The starting design is a 67-residue minibinder that lays two helices against a largely helical face of its target, a BLUF domain-containing protein from Acinetobacter.

Target sequence: MMFQLCYVSTSASSENEILMDLRDILGEARDFNVQHDITGVLYFADKYFFQCLEGDEDAIKILYEKLKNDKRHYELRNFQPKTIQTAHFSKWAMKYVNRSGDVHDYFKSLGLDGFQPYELKDEEIDHFLVKLYELNADQV

Starting binder sequence: MISAAELLEQAIEKIYLEFNQKIARYLRENPGESGKSKRRRIRRMRDNFLDDVSDFALIFYQYLRRQ

Computed backbone of the complex, before any changes:
């Protein structure tokens, strides 16, 4: 049984900072997650982050407290935490998904104008995670 | 003021250096670890490194389009 925590946030990075901030965020997340057997996904578009973390509850709670204090984003809101049997993103310490038309279309199907993660409902999260899992970095 | 080429070079060098340092640290701190366990851990660090390089290239490409 594994703990799953999903949250949204808003990037505090300026246009001149975002390149290296994203690089640093991903590198730091992968380092921590490998050490603590956490896996997950990060989606970033339109200044918004969506992240899913899967693994040990205590480790994820420690990580989430660190994330709350990270100055590179703000206005964090978590969705209902869950206990799951199988990780969705077990292949990745952190899967990074770049801005995607498929995600844009998914949100449009929900009646939203593109990626609006603060507007997601708890019951919509599982389907969104499936969409993120299906996207591969090599989708040219 | 740093050019886009310098930013790319600095970021790639940083990713590579961090990977090498992580492997060296792991080997120093785990001298008695079995060959099977060691290979698995190094493979996971390699996979993270490959993801870091690949994702940065994509992020950097989008950065260039906005310049």
């Amino acid at each position: 049984m594994m703990f799953q925590l999903c949250y949204v946030s808003t990037s505090a990075s300026s246009e001149n900072e975002i390149l290296m901030d994203l690089r640093d965020i991903l590198g730091e997340a992968r380092d921590f997650n490998v050490q603590h057997d956490i896996t997950g996904v990060l989606y970033f578009a339109d200044k918004y982050f969506f992240q899913c973390l899967e693994g040990d509850e205590d480790a994820i709670k420690i990580l989430y407290e660190k994330l709350k204090n990270d100055k590179r984003h703000y206005e964090l809101r978590n969705f209902q935490p869950k206990t799951i049997q199988t990780a969705h993103f077990s292949k990745w310490a952190m899967k990074y998904v770049n801005r995607s038309g498929d995600v844009h279309d998914y949100f449009k199907s929900l009646g939203l104008d593109g990626f609006q993660p603060y507007e997601l409902k708890d019951e919509e999260i599982d389907h969104f995670l499936v969409k993120l899992y299906e996207l591969n970095a090599d989708q040219v | 003021m740093i050019s886009a080429a310098e930013l790319l070079e600095q970021a790639i060098e940083k990713i590579y250096l961090e990977f090498n340092q992580k492997i060296a640290r792991y080997l120093r701190e785990n001298p008695g670890e079995s060959g099977k366990s060691k290979r698995r851990r190094i493979r996971r660090m390699r996979d993270n490194f490959l993801d870091d390089v690949s994702d940065f290239a994509l992020i950097f490409y989008q950065y260039l389009r906005r310049q």

On binder helix 2, F56, I59, F60 and Y63 gather around target L19. Binder D52 and D55 form salt bridges with target R30, and binder R44 pairs with target D37. Helix 1 rests against target M20 and forms salt bridges with target R23, D24 and D31.

All structures and effects described here are computational predictions, assessed at the binding interface rather than measured. Each variant is compared with its parent sequence, the best design up to that point, and every change is in the binder.

## Variant 1: Y63V

With Y63V, the modelled complex seems more loosely bound. Binder Y63 on helix 2 lies against target L19, which the short, branched valine may be unable to reach. The variant has no reliable pose to confirm this, and the parent sequence is kept.

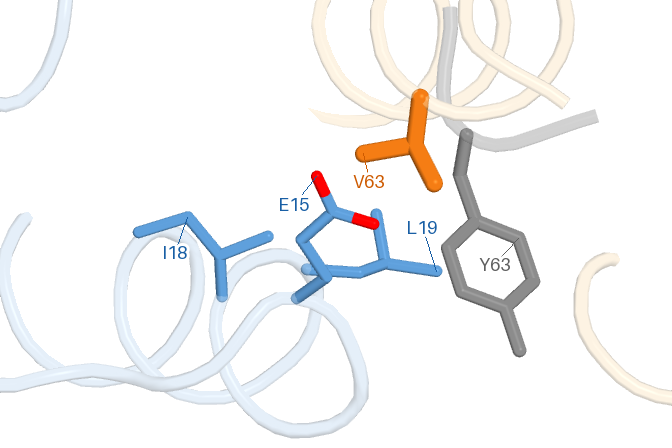
Binder change Y63V near target E15, I18 and L19, with the old side chain in gray, the new one in orange and target residues in blue. Each close-up shows one of several predicted models, with close polar atoms joined by dashes; the text follows the consensus of the predictions, so the two can differ.

## Variant 2: R44Y and D52W

The R44Y/D52W variant is predicted to bind the target less strongly than the parent sequence. These helix 2 positions originally form salt bridges with target D37 and R30, respectively, which neutral aromatic rings cannot preserve. The new placement is uncertain and the two effects cannot be separated. Neither change is retained.

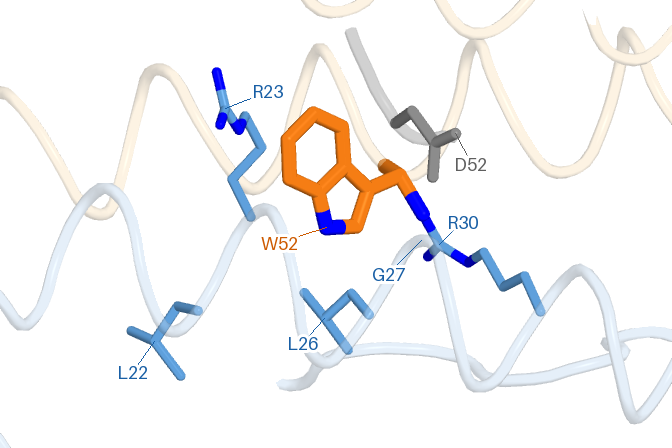
Binder change D52W beside target L26, G27 and R30.

## Variant 3: E13R, L58P and R66S

Once E13R, L58P and R66S are introduced, the design becomes a weaker binder in the prediction. In the parent sequence, binder E13 has no stable target contact, L58 rests against target N98, and R66 grazes target E15. Proline may disrupt helix 2, but that effect is not isolated and the pose is unreliable. The variant is dropped.

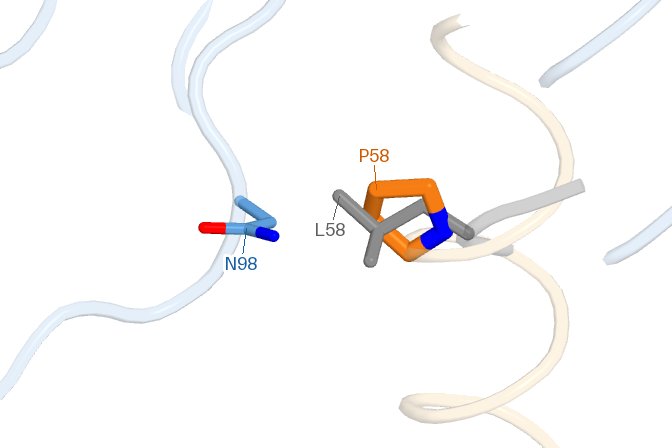
Binder change L58P next to target N98.

## Variant 4: E18K, D51N and L58W

With E18K, D51N and L58W, the computed complex seems more loosely bound. E18K turns a salt-bridge partner of target R23 into a like charge, a plausible penalty. D51N neutralizes a residue at the fringe of target R30 and W92, while L58W adds bulk beside target N98. No dependable pose distinguishes these possibilities, and the parent sequence stands.

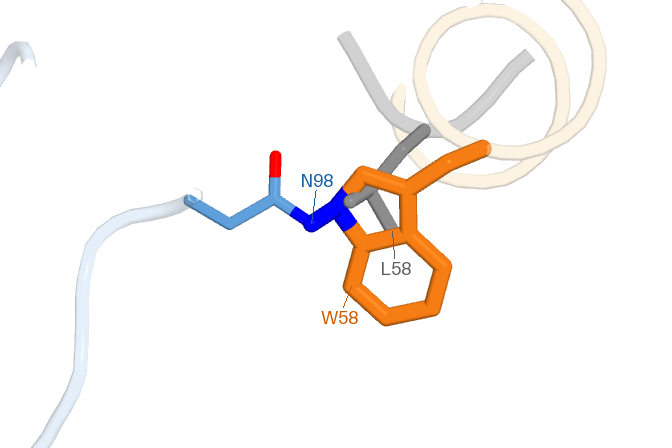
Binder change L58W next to target N98.

## Variant 5: A11I, E18K and F56Y

The A11I/E18K/F56Y variant is expected to bind less strongly than the parent sequence. Besides repeating the charge reversal near target R23, it enlarges binder A11 against target M20 and adds a hydroxyl to binder F56, which lies across target L19 and R23. Repulsion, crowding or burial of a polar group could each contribute, although the binder cannot be placed with confidence. The changes are discarded.

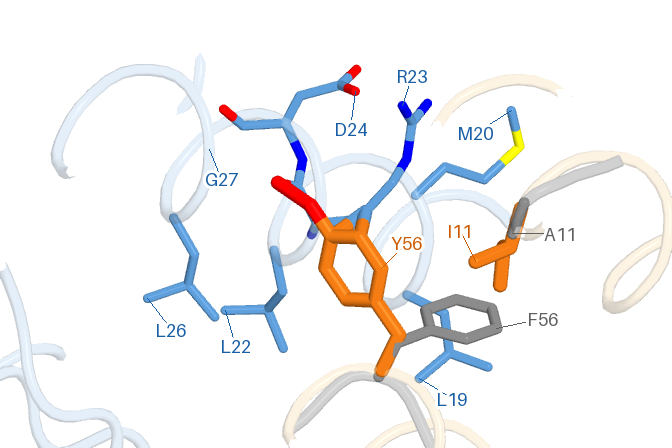
Binder changes F56Y and A11I around target L19, M20 and R23.

## Variant 6: K14E and Q62E

Once K14E and Q62E are introduced, the design is predicted to become a tighter binder. Binder K14 on helix 1 pairs with target D24 but also sits against the positive target R23. E14 gives up that pairing and forms a salt bridge with R23 instead. On helix 2, E62 only brushes target N98, where Q62 makes a hydrogen bond.

Elsewhere, binder L7 and R44 gain contact with target M20 and V34, respectively, while binder E18 loses its bridge to target R23 and L58 eases away from target N98. Replacing repulsion with attraction at position 14 is a plausible source of the gain, though neither change is tested alone. Both enter the parent sequence.

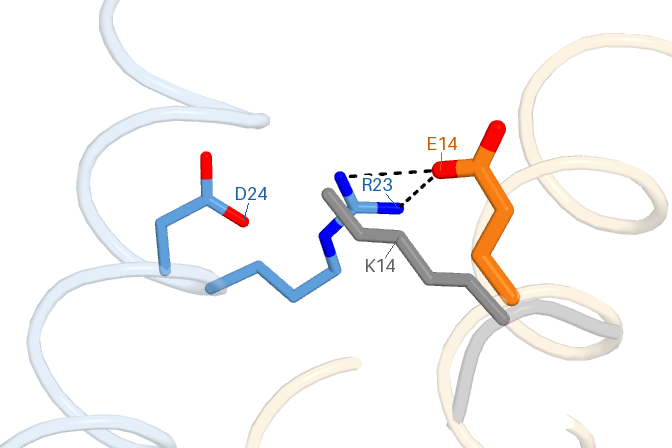
Binder change K14E beside target R23 and D24.

## Variant 7: E62R

With E62R, the modelled complex seems far more loosely bound. The glancing contact of binder E62 with target N98 does not explain so large an effect. Repulsion from nearby target R99 is possible, but there is no trustworthy pose to show it. E62 is kept.

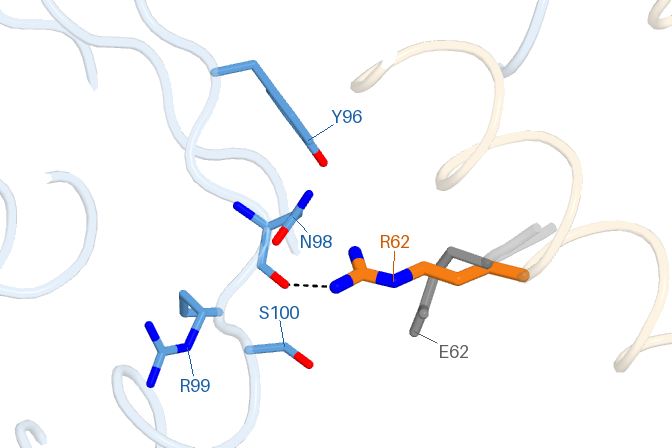
Binder change E62R near target Y96, N98 and R99.

## Variant 8: Y63W

The Y63W variant is predicted to bind far more strongly than the parent sequence. Tryptophan preserves the contact with target L19 and adds a hydrogen bond to the backbone of target E15. Its indole offers both a broad nonpolar face and an NH donor. Taken with Y63V, this suggests that the site rewards a large aromatic side chain that reaches both partners. W63 is carried forward.

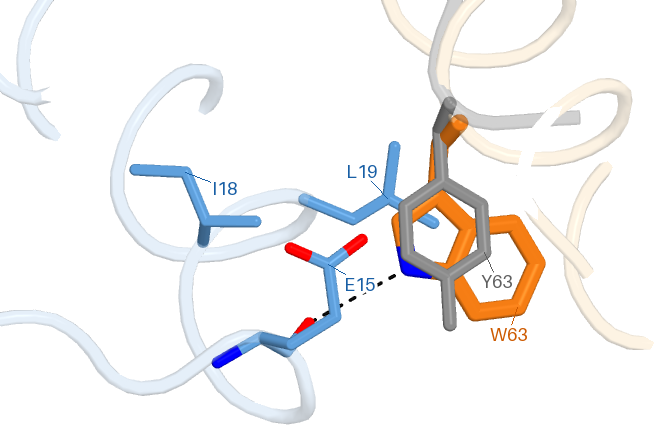
Binder change Y63W near target E15, I18 and L19.

## Variant 9: A11S

Once A11S is introduced, the design is computed to be a weaker binder. Binder A11 sits against target M20, whereas serine contacts and hydrogen-bonds to target R23. Binder I59 gains contact with target L19, but E62 loses the hydrogen bond to target N98 that appears with Y63W. The new polar contact apparently does not repay these losses, and alanine stays.

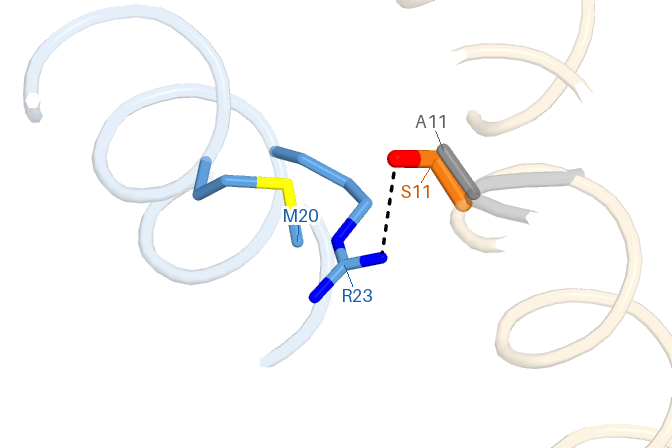
Binder change A11S beside target M20 and R23.

## Variant 10: D52S

With D52S, the predicted complex seems much more loosely bound. The salt bridge from binder D52 to target R30 becomes a hydrogen bond from neutral serine. Binder A11 gains contact with target R23 and K22 pairs with target D31, but the lost charge attraction seems to matter more in this background. The parent sequence is unchanged.

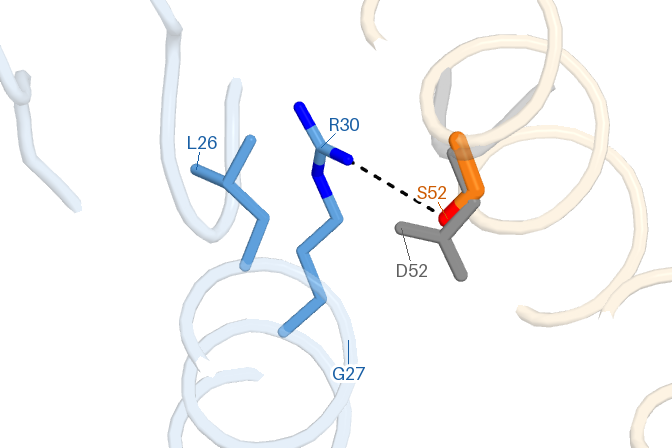
Binder change D52S beside target L26, G27 and R30.

## Variant 11: E18F

The E18F variant is expected to bind much less strongly than the parent sequence. Binder E18 has no persistent target partner at this stage. Phenylalanine settles over target G27, where the lack of a side chain leaves room, and binder E14 lies more closely against target R23. These added contacts do not explain the loss. The variant is set aside.

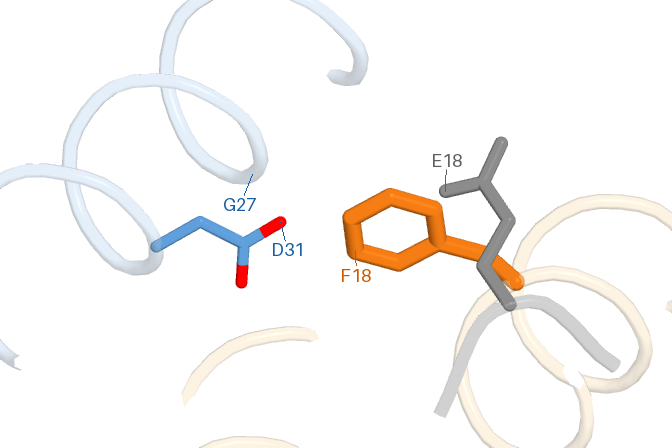
Binder change E18F near target G27 and D31.

## Variant 12: N48H and E62K

Once N48H and E62K are introduced, the design becomes a far weaker binder in the model. Both changes replace hydrogen-bonding residues: binder N48 engages the backbone of target R30, and E62 engages target N98. The result echoes E62R in suggesting that positive charge is unwelcome at position 62, but histidine may share the cost and the pose is uncertain. Neither change is kept.

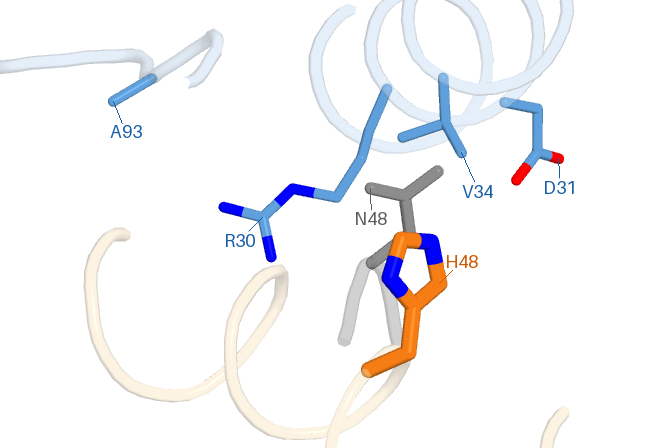
Binder change N48H near target R30, D31, V34 and A93.

## Variant 13: R41K, D51E and F60L

With R41K, D51E and F60L, the computed complex seems far more loosely bound. Binder E51 gains a salt bridge with target R30, L60 still meets target L19, and K41 loses the faint contact of R41 with target V34 and Q35.

Further away, binder K22 pairs with target D31 and D55 meets target L26. However, binder L7 and A11 both leave target M20, and R44 loses its bridge to target D37. These scattered losses may reflect a shift in how the helices sit, which cannot be assigned to any one change. The parent sequence is retained.

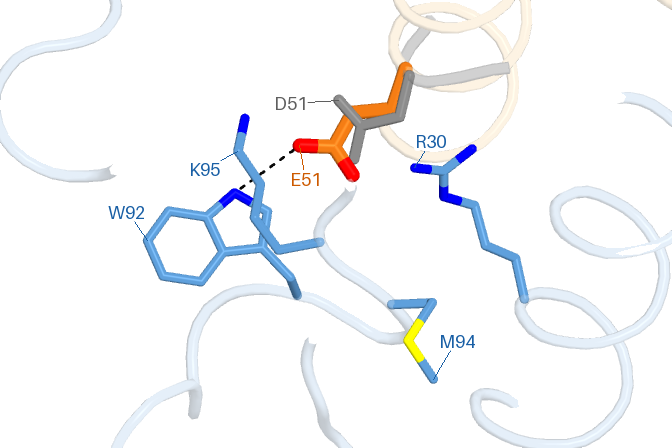
Binder change D51E near target R30, W92, M94 and K95.

## Variant 14: L7N and A11Y

The L7N/A11Y variant is predicted to bind far less strongly than the parent sequence. Binder L7 covers target L19 and M20, whereas polar asparagine makes no lasting contact. Y11 reaches both of those target residues, but its bulk may alter the fit of helix 1. Binder R66 also loses a salt bridge with target E15, while K22 gains one with target D31. Both changes are dropped.

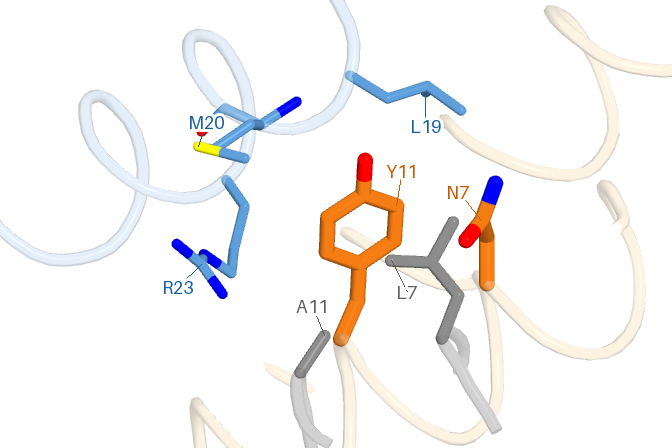
Binder changes A11Y and L7N beside target L19, M20 and R23.

## Variant 15: E14D, F56L and L58I

Once E14D, F56L and L58I are introduced, the design is modelled as a much weaker binder. Binder D14 keeps the salt bridge with target R23, and I58 rests against target N98. L56 still meets target R23 but, unlike F56, misses target L19, as binder L7 now does too. Poorer coverage of that leucine may outweigh new contacts from binder I59 to target L19 and from D55 to target L26. The parent sequence stands.

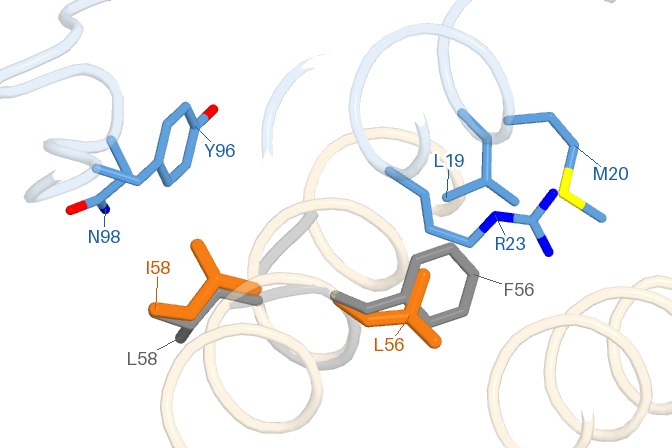
Binder changes F56L and L58I near target L19, R23, Y96 and N98.

## Variant 16: E18F, M45Y and D52S

With E18F, M45Y and D52S, the predicted complex seems more tightly bound. Binder M45 on helix 2 has no stable target contact, whereas Y45 lies against target D31 and V34 and hydrogen-bonds to D31. Binder F18 covers target G27 and D31, and S52 again trades the salt bridge with target R30 for a hydrogen bond. Binder A11 and E14 gain contacts with target R23 and K22 pairs with target D31, while N48 loses its hydrogen bond to the target R30 backbone.

E18F and D52S are each strongly unfavorable alone in this same parent sequence, so context evidently matters. Y45 and F18 may cooperate around target D31, although M45Y is never tested alone. All three changes are carried forward.

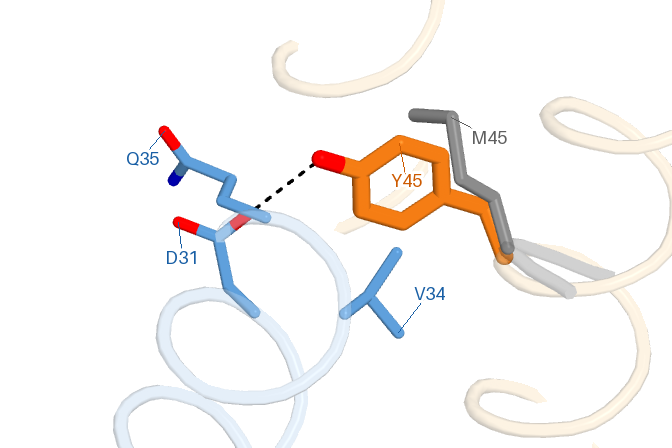
Binder change M45Y beside target D31, V34 and Q35.

## Variant 17: F18E and R66S

The F18E/R66S variant is computed to bind far less strongly than the parent sequence. Binder E18 does not maintain the contacts of F18 with target G27 and D31, and S66 loses the salt bridge to target E15. Binder Y45, though unchanged, also disengages from target D31. This fits the idea that F18 supports Y45, but R66S may account for some of the loss. Neither change is adopted.

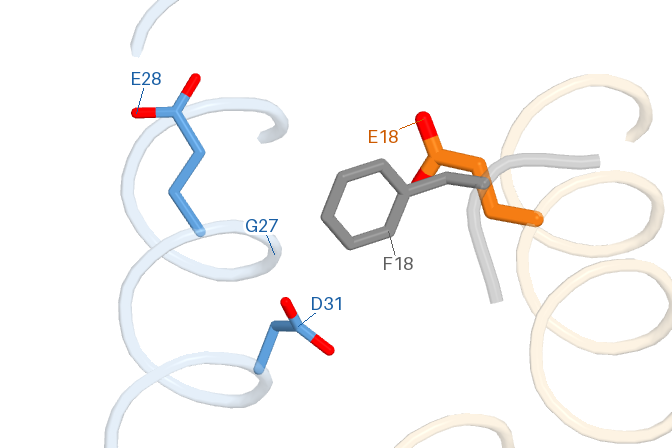
Binder change F18E near target G27, E28 and D31.

## The final design and what the target favors

The best design is variant 16, which carries K14E, E18F, M45Y, D52S, Q62E and Y63W. Its interface is confidently modelled, and it is predicted to bind far more strongly than the starting design.

Final binder sequence: MISAAELLEQAIEEIYLFFNQKIARYLRENPGESGKSKRRRIRRYRDNFLDSVSDFALIFYEWLRRQ

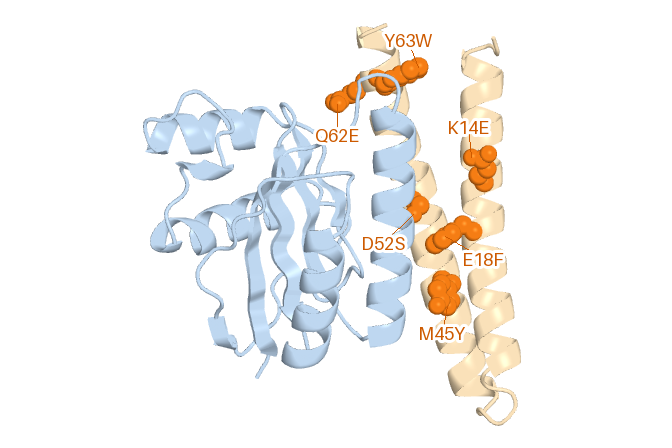
The whole final complex, with the target in pale blue, the binder in pale orange and side chains that differ from the start as orange spheres.

The predictions favor a nonpolar cover over target L19 and M20, supplied by binder L7, a small A11 and the aromatic F56, F60 and W63, with I59 alongside on target L22 and Y96. Tryptophan at position 63, which also reaches the target E15 backbone, is the clearest individual gain.

Around this patch they favor complementary charges: binder E14 and D55 opposite target R23 and R30, and binder K22, R44 and R66 opposite target D31, D37 and E15, respectively. Aromatic residues at binder positions 18 and 45 suit the surface formed by target G27, D31 and V34 when introduced together with S52.

The predictions disfavor positive charge at binder position 62, valine at 63, serine at 11, and E18F or D52S alone. Variants that shrink F56 or F60 or make L7 polar also fare poorly, though each carries other changes. New contacts alone do not ensure a better predicted interface, particularly when they come at the expense of the cover over target L19 and M20.